Biochemist: Which surface of small ribosomal subunit protein uS17 does this 94-residue minibinder cover?

The target sequence: MAFKREIQGVVVKIAGEKTASVLVERKVVHPRYRKIVKRFKKYLIHDERNEVKVGDTVVAVECRPLSKRKSFRLKSVLATGVE

The starting binder: SEEENRKIAARMDKILRGLKRRVEKLEAGIITAQILRNIIRRIAAFKALLKKYKGPESIRESLRNRFIDLINRIADVEFEEVPDREDEEDEDDD

Predicted structure:
């Protein structure tokens, strides 16, 4: 299976240089009941160019782990925040 | 158009008040999927209205600063993965 999962969410914090914390709502299939369930989680994503801002809606794609907690990188900014 | 901007600002203020109440619940340890979903929806609604707002910059900046403050407060709340029980309809047995 290719490692190409995508997540979408709102940037809630610039957690450090090239790192942002994103609040994500995901839909997953419950393995026992085969129902769609939703989950909310904060993810750390890599932003190589430091281009995201708090409030941005972004898409990140899974990549090789860049650190223990960072295995997603910025793919695109869907909606800019509050400039 | 001054009247339209006043109405847009009033709507943004209302969204921020509701957002603030949800953030306060998170900070009090009441962390549910319904609260988080409402927060996400209010964030999107606020952003859309702020783009339309053409009123005085001082009012725009005040609204924006309130919004950013609330977003930073959300970021400071620690939580693990939060399941959406109502959307799951977890059969009540769990």
């Amino acid at each position: 299976m290719a490692f190409k999962r995508e997540i979408q969410g709102v940037v809630v914090k610039i957690a450090g240089e090239k790192t942002a914390s994103v609040l994500v709502e995901r839909k997953v299939v419950h393995p026992r009941y085969r129902k769609i369930v939703k989950r909310f989680k904060k993810y750390l994503i890599h932003d190589e160019r430091n281009e995201v801002k708090v409030g941005d809606t972004v898409v990140a794609v899974e990549c090789r782990p860049l650190s223990k907690r960072k295995s997603f990188r910025l793919k695109s900014v869907l909606a800019t925040g509050v400039e | 158009s001054e009247e339209e901007n006043r109405k847009i600002a009033a709507r943004m203020d209302k969204i921020l008040r509701g957002l603030k109440r949800r953030v306060e619940k998170l900070e009090a340890g009441i962390i549910t999927a319904q609260i988080l979903r409402n927060i996400i929806r209010r964030i999107a609604a606020f952003k859309a209205l702020l783009k339309k707002y053409k009123g005085p910059e001082s009012i725009r900046e005040s609204l924006r600063n309130r919004f950013i403050d609330l977003i930073n407060r959300i970021a400071d709340v620690e939580f693990e993965e939060v399941p959406d029980r109502e959307d799951e309809e977890d059969e009540d047995d769990d």

Structural biologist: It covers several beta strands and the C-terminal tail. The binder's second and third helices lie against a nonpolar surface that includes target V10, V12, L23, F40 and V82. A binder loop then runs beside the largely basic stretch from target K38 to K42. All structures and outcomes here are computed predictions, untested by experiment.

Biochemist: Let's call the best binder at each step the parent sequence. What does I40V do in the second helix?

Structural biologist: Predicted binding is about the same, so isoleucine stays. Binder I40 rests against target L23 and F40, while valine, a carbon shorter, only grazes them. The backbone of binder I74 also gains a hydrogen bond to target K42.

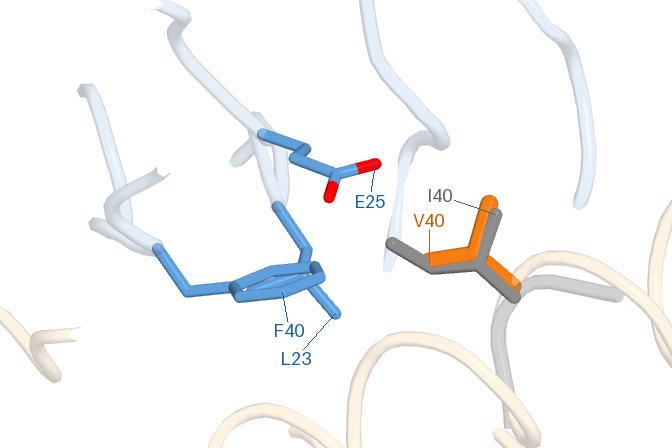
Binder mutation I40V near target L23, E25 and F40, with the old side chain gray, the new one orange and target residues blue. Each close-up shows one of several predicted models, with close polar atoms joined by dashes; the text counts only contacts that most of the models share.

Biochemist: What about D87E, in the binder's loop?

Structural biologist: The calculation has no real preference, and the mutation is left out. Aspartate just brushes target K38, whereas the longer glutamate reaches target V37 and forms a salt bridge with R39. Exposed charge pairs often add little because water competes for both partners, which may apply here.

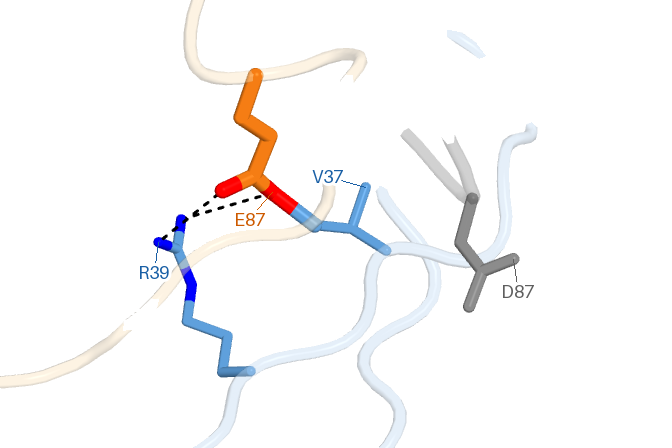
D87E beside target V37 and R39, with the old binder laid onto the new pose.

Biochemist: And F79Y, earlier in that loop?

Structural biologist: Computed binding goes down. Binder F79 lies against target L23 and K42, but the tyrosine variant cannot be placed reliably on the target. Its added hydroxyl may be hard to accommodate against leucine and the hydrocarbon part of lysine.

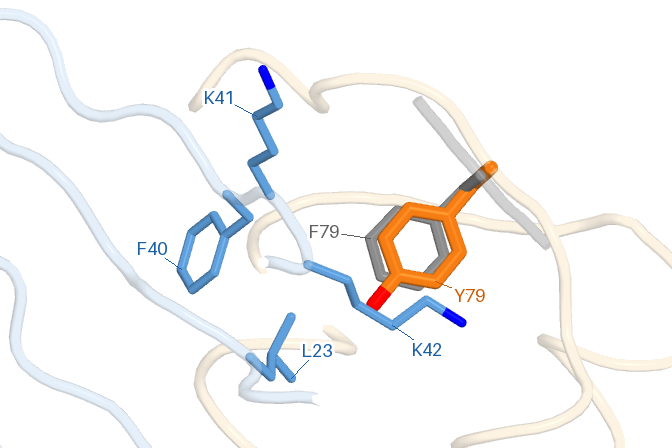
F79Y with target L23, F40, K41 and K42.

Biochemist: How does D87L fare?

Structural biologist: It ties with the parent sequence in silico and is not kept. Leucine swaps a glancing contact with target K38 for one with R39. Since aspartate, glutamate and leucine perform alike, charge seems unimportant here.

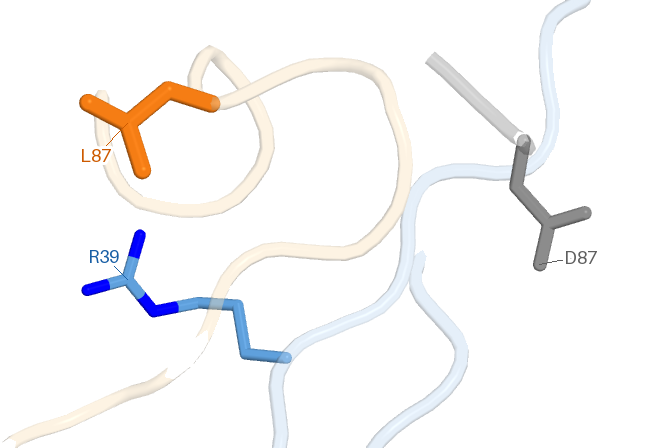
D87L near target R39, with the old binder superimposed on the new pose.

Biochemist: The binder's loop has a V82 of its own. What happens with V82E?

Structural biologist: Predicted binding is weaker. Binder V82 makes a backbone-to-backbone hydrogen bond with target F40, and with glutamate the binding arrangement becomes uncertain. Valine favors the extended shape that such pairing needs, so the side chain may matter by shaping the backbone.

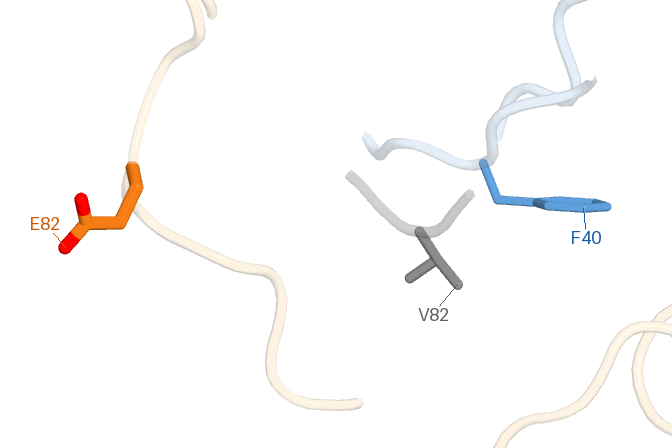
V82E beside target F40, with the variant laid onto the earlier design's pose.

Biochemist: What does I71W do in the third helix?

Structural biologist: It is disfavored by the calculation. Binder I71 nestles against target V12 and V54, while the tryptophan variant has no dependable pose. The large indole ring probably needs more room than those valines leave.

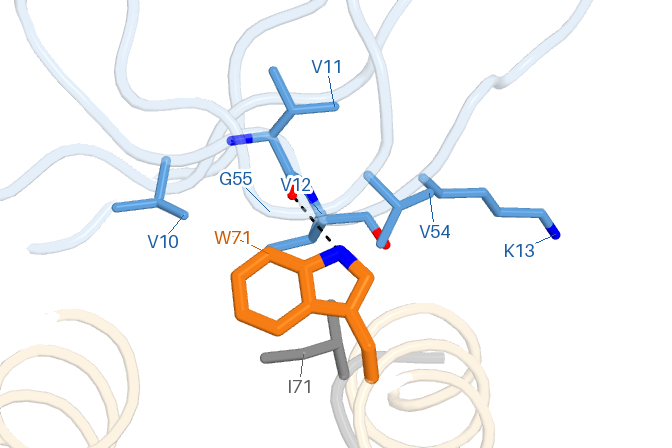
I71W among target V10, V11, V12, K13, V54 and G55.

Biochemist: And E91H, near the binder's C terminus?

Structural biologist: Computed binding holds level, and E91 stays. Neither residue makes lasting contact with the target, which fits the lack of effect.

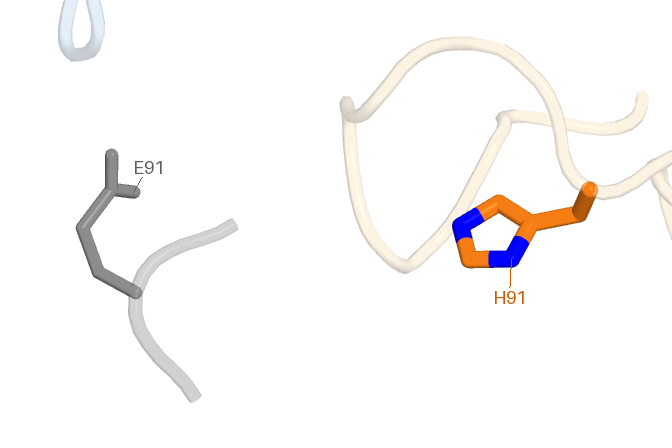
E91H with the old binder laid onto the new pose and no target residue near enough to draw.

Biochemist: What comes of D84Q in the loop?

Structural biologist: Predicted binding is stronger, and D84Q enters the parent sequence. Binder D84 lies against target K38 and pairs with its backbone, but also sits near the negative charge of target E25. Glutamine preserves the K38 contacts and adds a hydrogen bond to that residue's backbone. Relief of charge repulsion is a plausible cause, perhaps helped by the new bond.

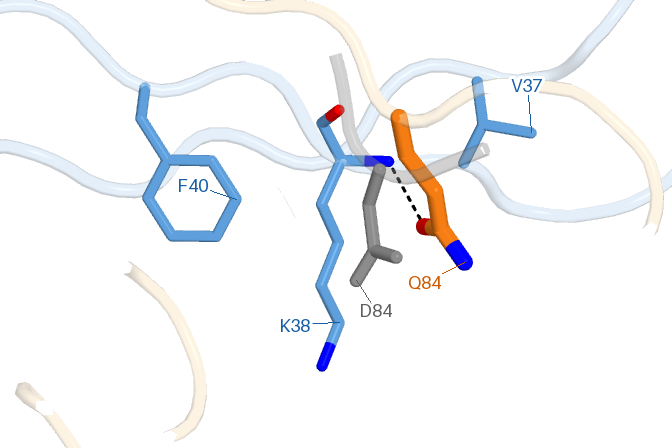
D84Q with target V37, K38 and F40.

Biochemist: How about R64F in the third helix?

Structural biologist: This variant underperforms in silico. Binder R64 lies along target V82 and E83, whereas phenylalanine reaches only V82. Binder F67 and I68 also lose touch with target V82, and Q84 loses its added hydrogen bond. A long, flexible, positive side chain may suit the target's acidic end better than a rigid ring.

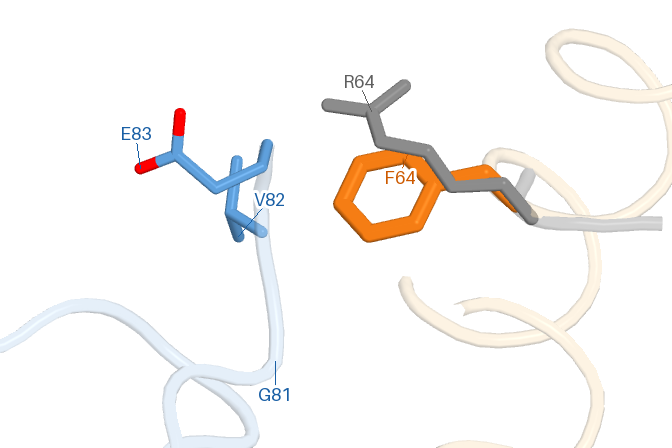
R64F beside target G81, V82 and E83.

Biochemist: What does I71L do in the same helix?

Structural biologist: Computed binding goes up sharply, so I71L joins D84Q in the parent sequence. Leucine touches target V12 and V54 just as isoleucine does, and the differences appear elsewhere. Binder N72 gains a backbone pairing with target V12, binder R60 hydrogen-bonds to the backbone of target E83, and binder I40 reaches target E25, although binder F79 leaves target L23. Leucine branches farther from the backbone and suits helices well, which may let this helix settle more closely.

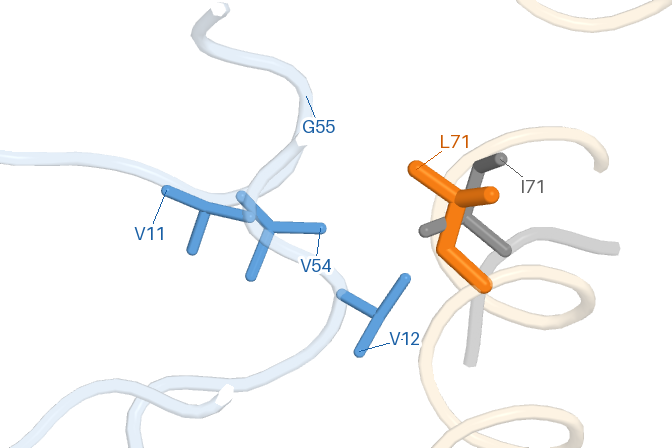
I71L with target V11, V12, V54 and G55.

Biochemist: And L71F at that position?

Structural biologist: Predicted binding is far weaker, so leucine stays. Its fit against target V12 and V54 gives way to a complex that cannot be modelled with confidence. Together with the tryptophan result, this suggests a site too tight for aromatic rings.

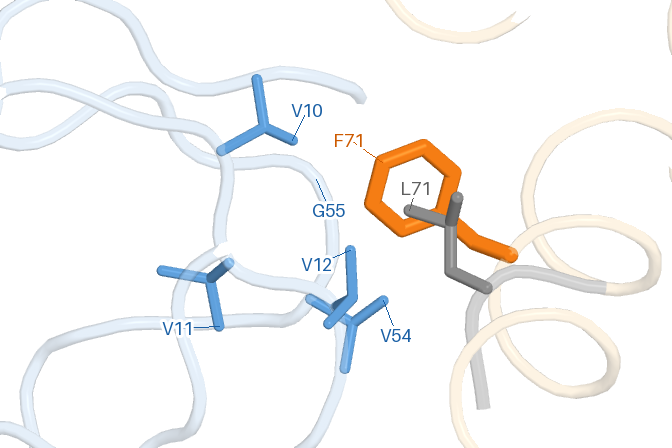
L71F among target V10, V11, V12, V54 and G55.

Biochemist: Back in the second helix, what about I40M?

Structural biologist: It is neither favored nor disfavored by the calculation, and is set aside. Isoleucine now touches target L23, E25 and F40, while methionine retains only L23. Elsewhere, binder F46 picks up contact with target V82.

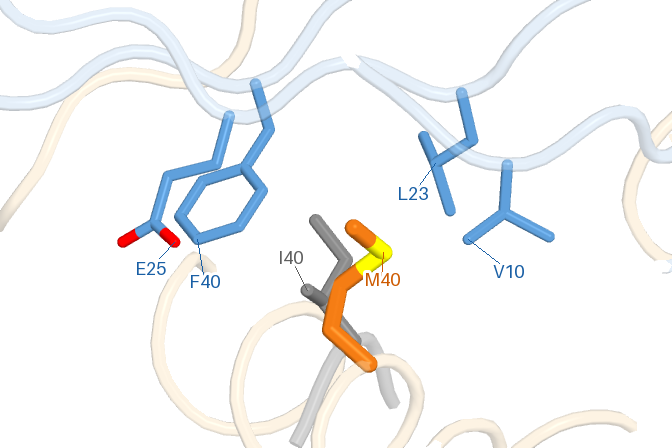
I40M near target V10, L23, E25 and F40.

Biochemist: How does L50F fare, farther along that helix?

Structural biologist: It outperforms the parent sequence in silico and is carried forward. Both residues lean on target V82, and with phenylalanine, binder F46 meets that valine too. The larger ring may complete a nonpolar cradle around the target's tail.

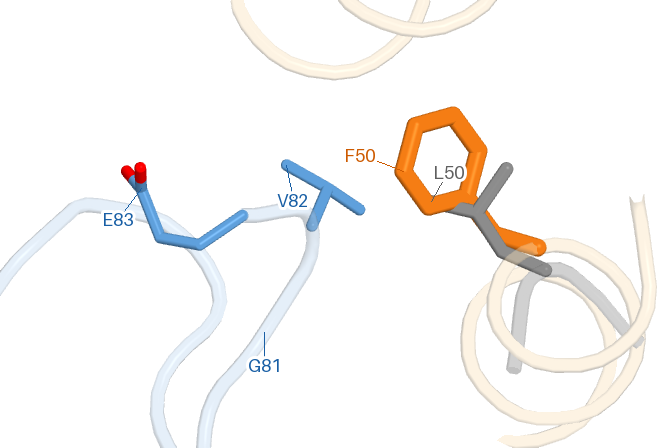
L50F beside target G81, V82 and E83.

Biochemist: What happens with F79M in the loop?

Structural biologist: Computed binding hardly moves, and F79 stays. Either side chain lies against target K42. Methionine is nonpolar like phenylalanine, which may explain why it is tolerated where tyrosine, in an earlier parent sequence, is not.

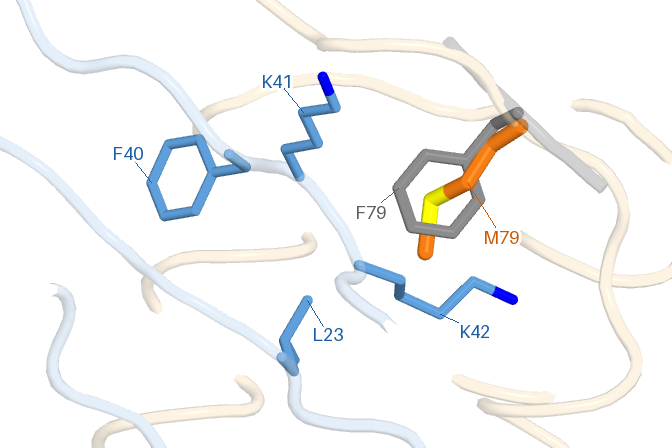
F79M with target L23, F40, K41 and K42.

Biochemist: And I40M with F50 now in the binder?

Structural biologist: Predicted binding is again about level, so I40 remains. Methionine touches target V10 and L23, in place of isoleucine's L23, E25 and F40. The position seems to accept several nonpolar shapes.

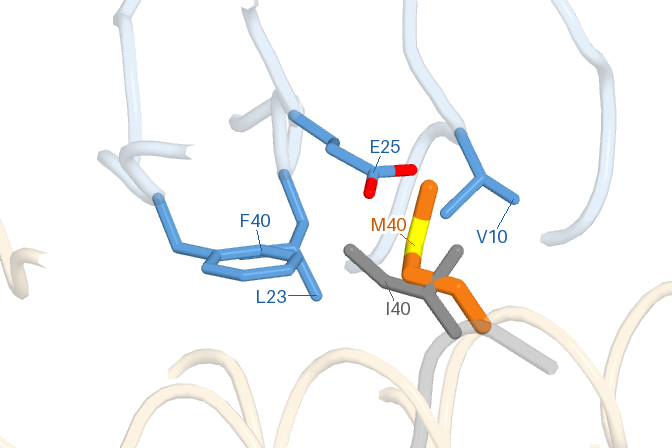
I40M shown with target V10, L23, E25 and F40.

Biochemist: What does E86S do in the loop?

Structural biologist: It makes no clear difference in silico and is not adopted. Glutamate and serine both only skim target K35, so there appears to be little to lose.

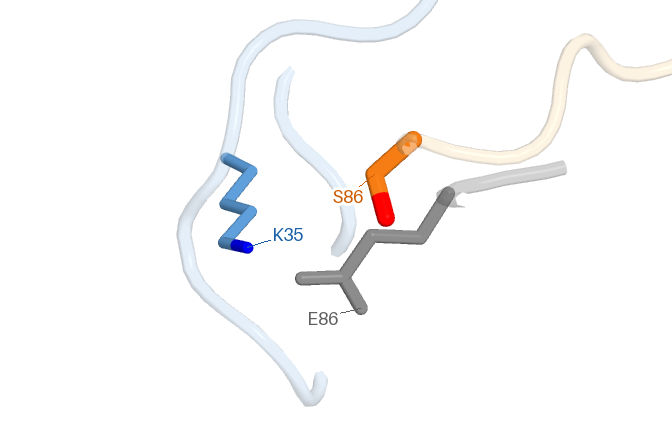
E86S near target K35.

Biochemist: How about V77Y, just after the third helix?

Structural biologist: Computed binding goes down. The backbone at this position hydrogen-bonds to target K42 with either residue, so the contacts do not explain the loss.

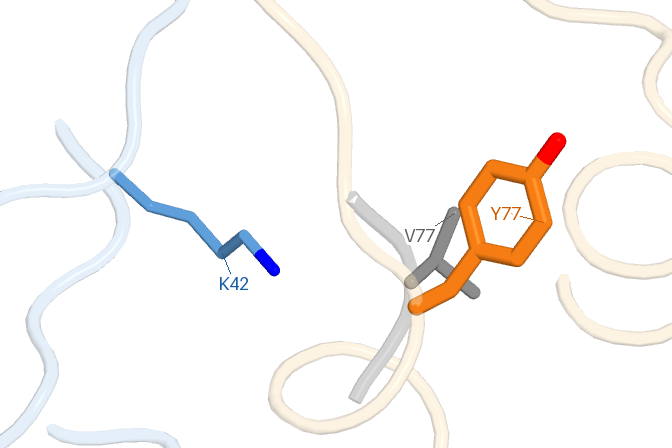
V77Y beside target K42.

Biochemist: And I74Y, within that helix?

Structural biologist: That mutation is strongly disfavored by the calculation. In the parent sequence, the backbone of I74 hydrogen-bonds to target K42, but the variant yields no trustworthy pose. A bulky ring with a polar tip may keep the helix end from seating.

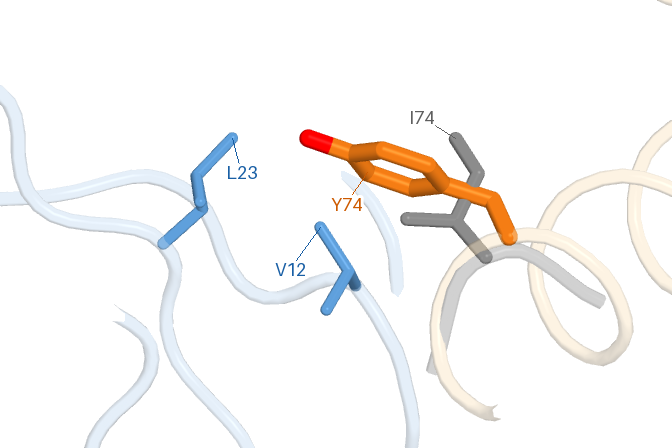
I74Y near target V12 and L23.

Biochemist: What comes of E81D in the loop?

Structural biologist: Predicted binding is essentially unchanged, and E81 stays. Glutamate forms a salt bridge with target R26 and lies against R39 and K41. Aspartate keeps these contacts and adds a salt bridge to R39, while binder F79 regains target L23. As with D87E, an extra charge pair brings no evident benefit.

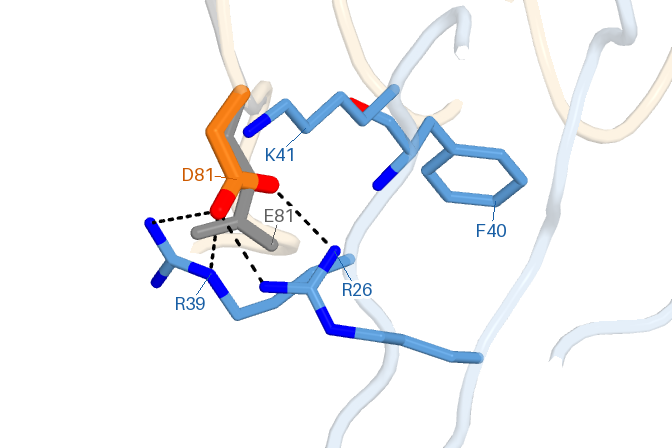
E81D with target R26, R39, F40 and K41.

Biochemist: Which design is best overall?

Structural biologist: The one carrying D84Q, I71L and L50F, whose predicted binding is far stronger than the starting binder's.

Its sequence: SEEENRKIAARMDKILRGLKRRVEKLEAGIITAQILRNIIRRIAAFKALFKKYKGPESIRESLRNRFIDLLNRIADVEFEEVPQREDEEDEDDD

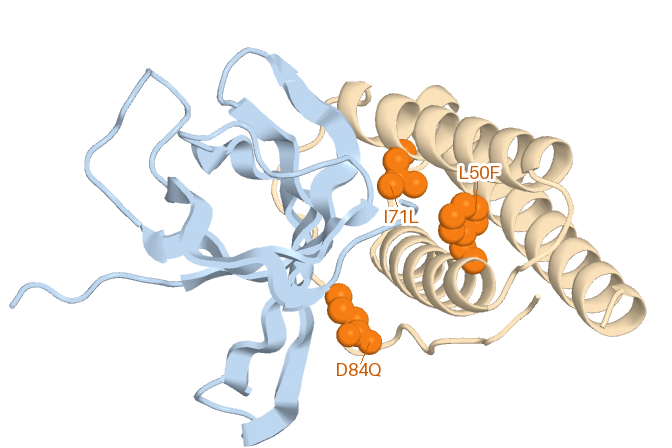
The whole final complex, with the target pale blue, the binder pale orange and the side chains that differ from the start as orange spheres.

Biochemist: So what does this target want from a binder?

Structural biologist: The predictions favor nonpolar side chains matched to each site. Against target V12 and V54, binder position 71 does best with leucine. Around target V82, they favor phenylalanine at binder position 50, alongside F46, F67 and I68, with arginine kept at 64. Binder positions 40 and 79 are more forgiving, accepting isoleucine, valine or methionine at the former and phenylalanine or methionine at the latter.

In the loop, they favor backbone pairing with target F40 and K38, with valine at binder position 82 and neutral glutamine at 84. The acidic residues tried at those positions are best avoided, as are aromatic rings at binder positions 64 and 71 and tyrosine at 74, 77 or 79. Extra salt bridges from the loop, and mutations at binder positions 86, 87 and 91, leave computed binding much as it is.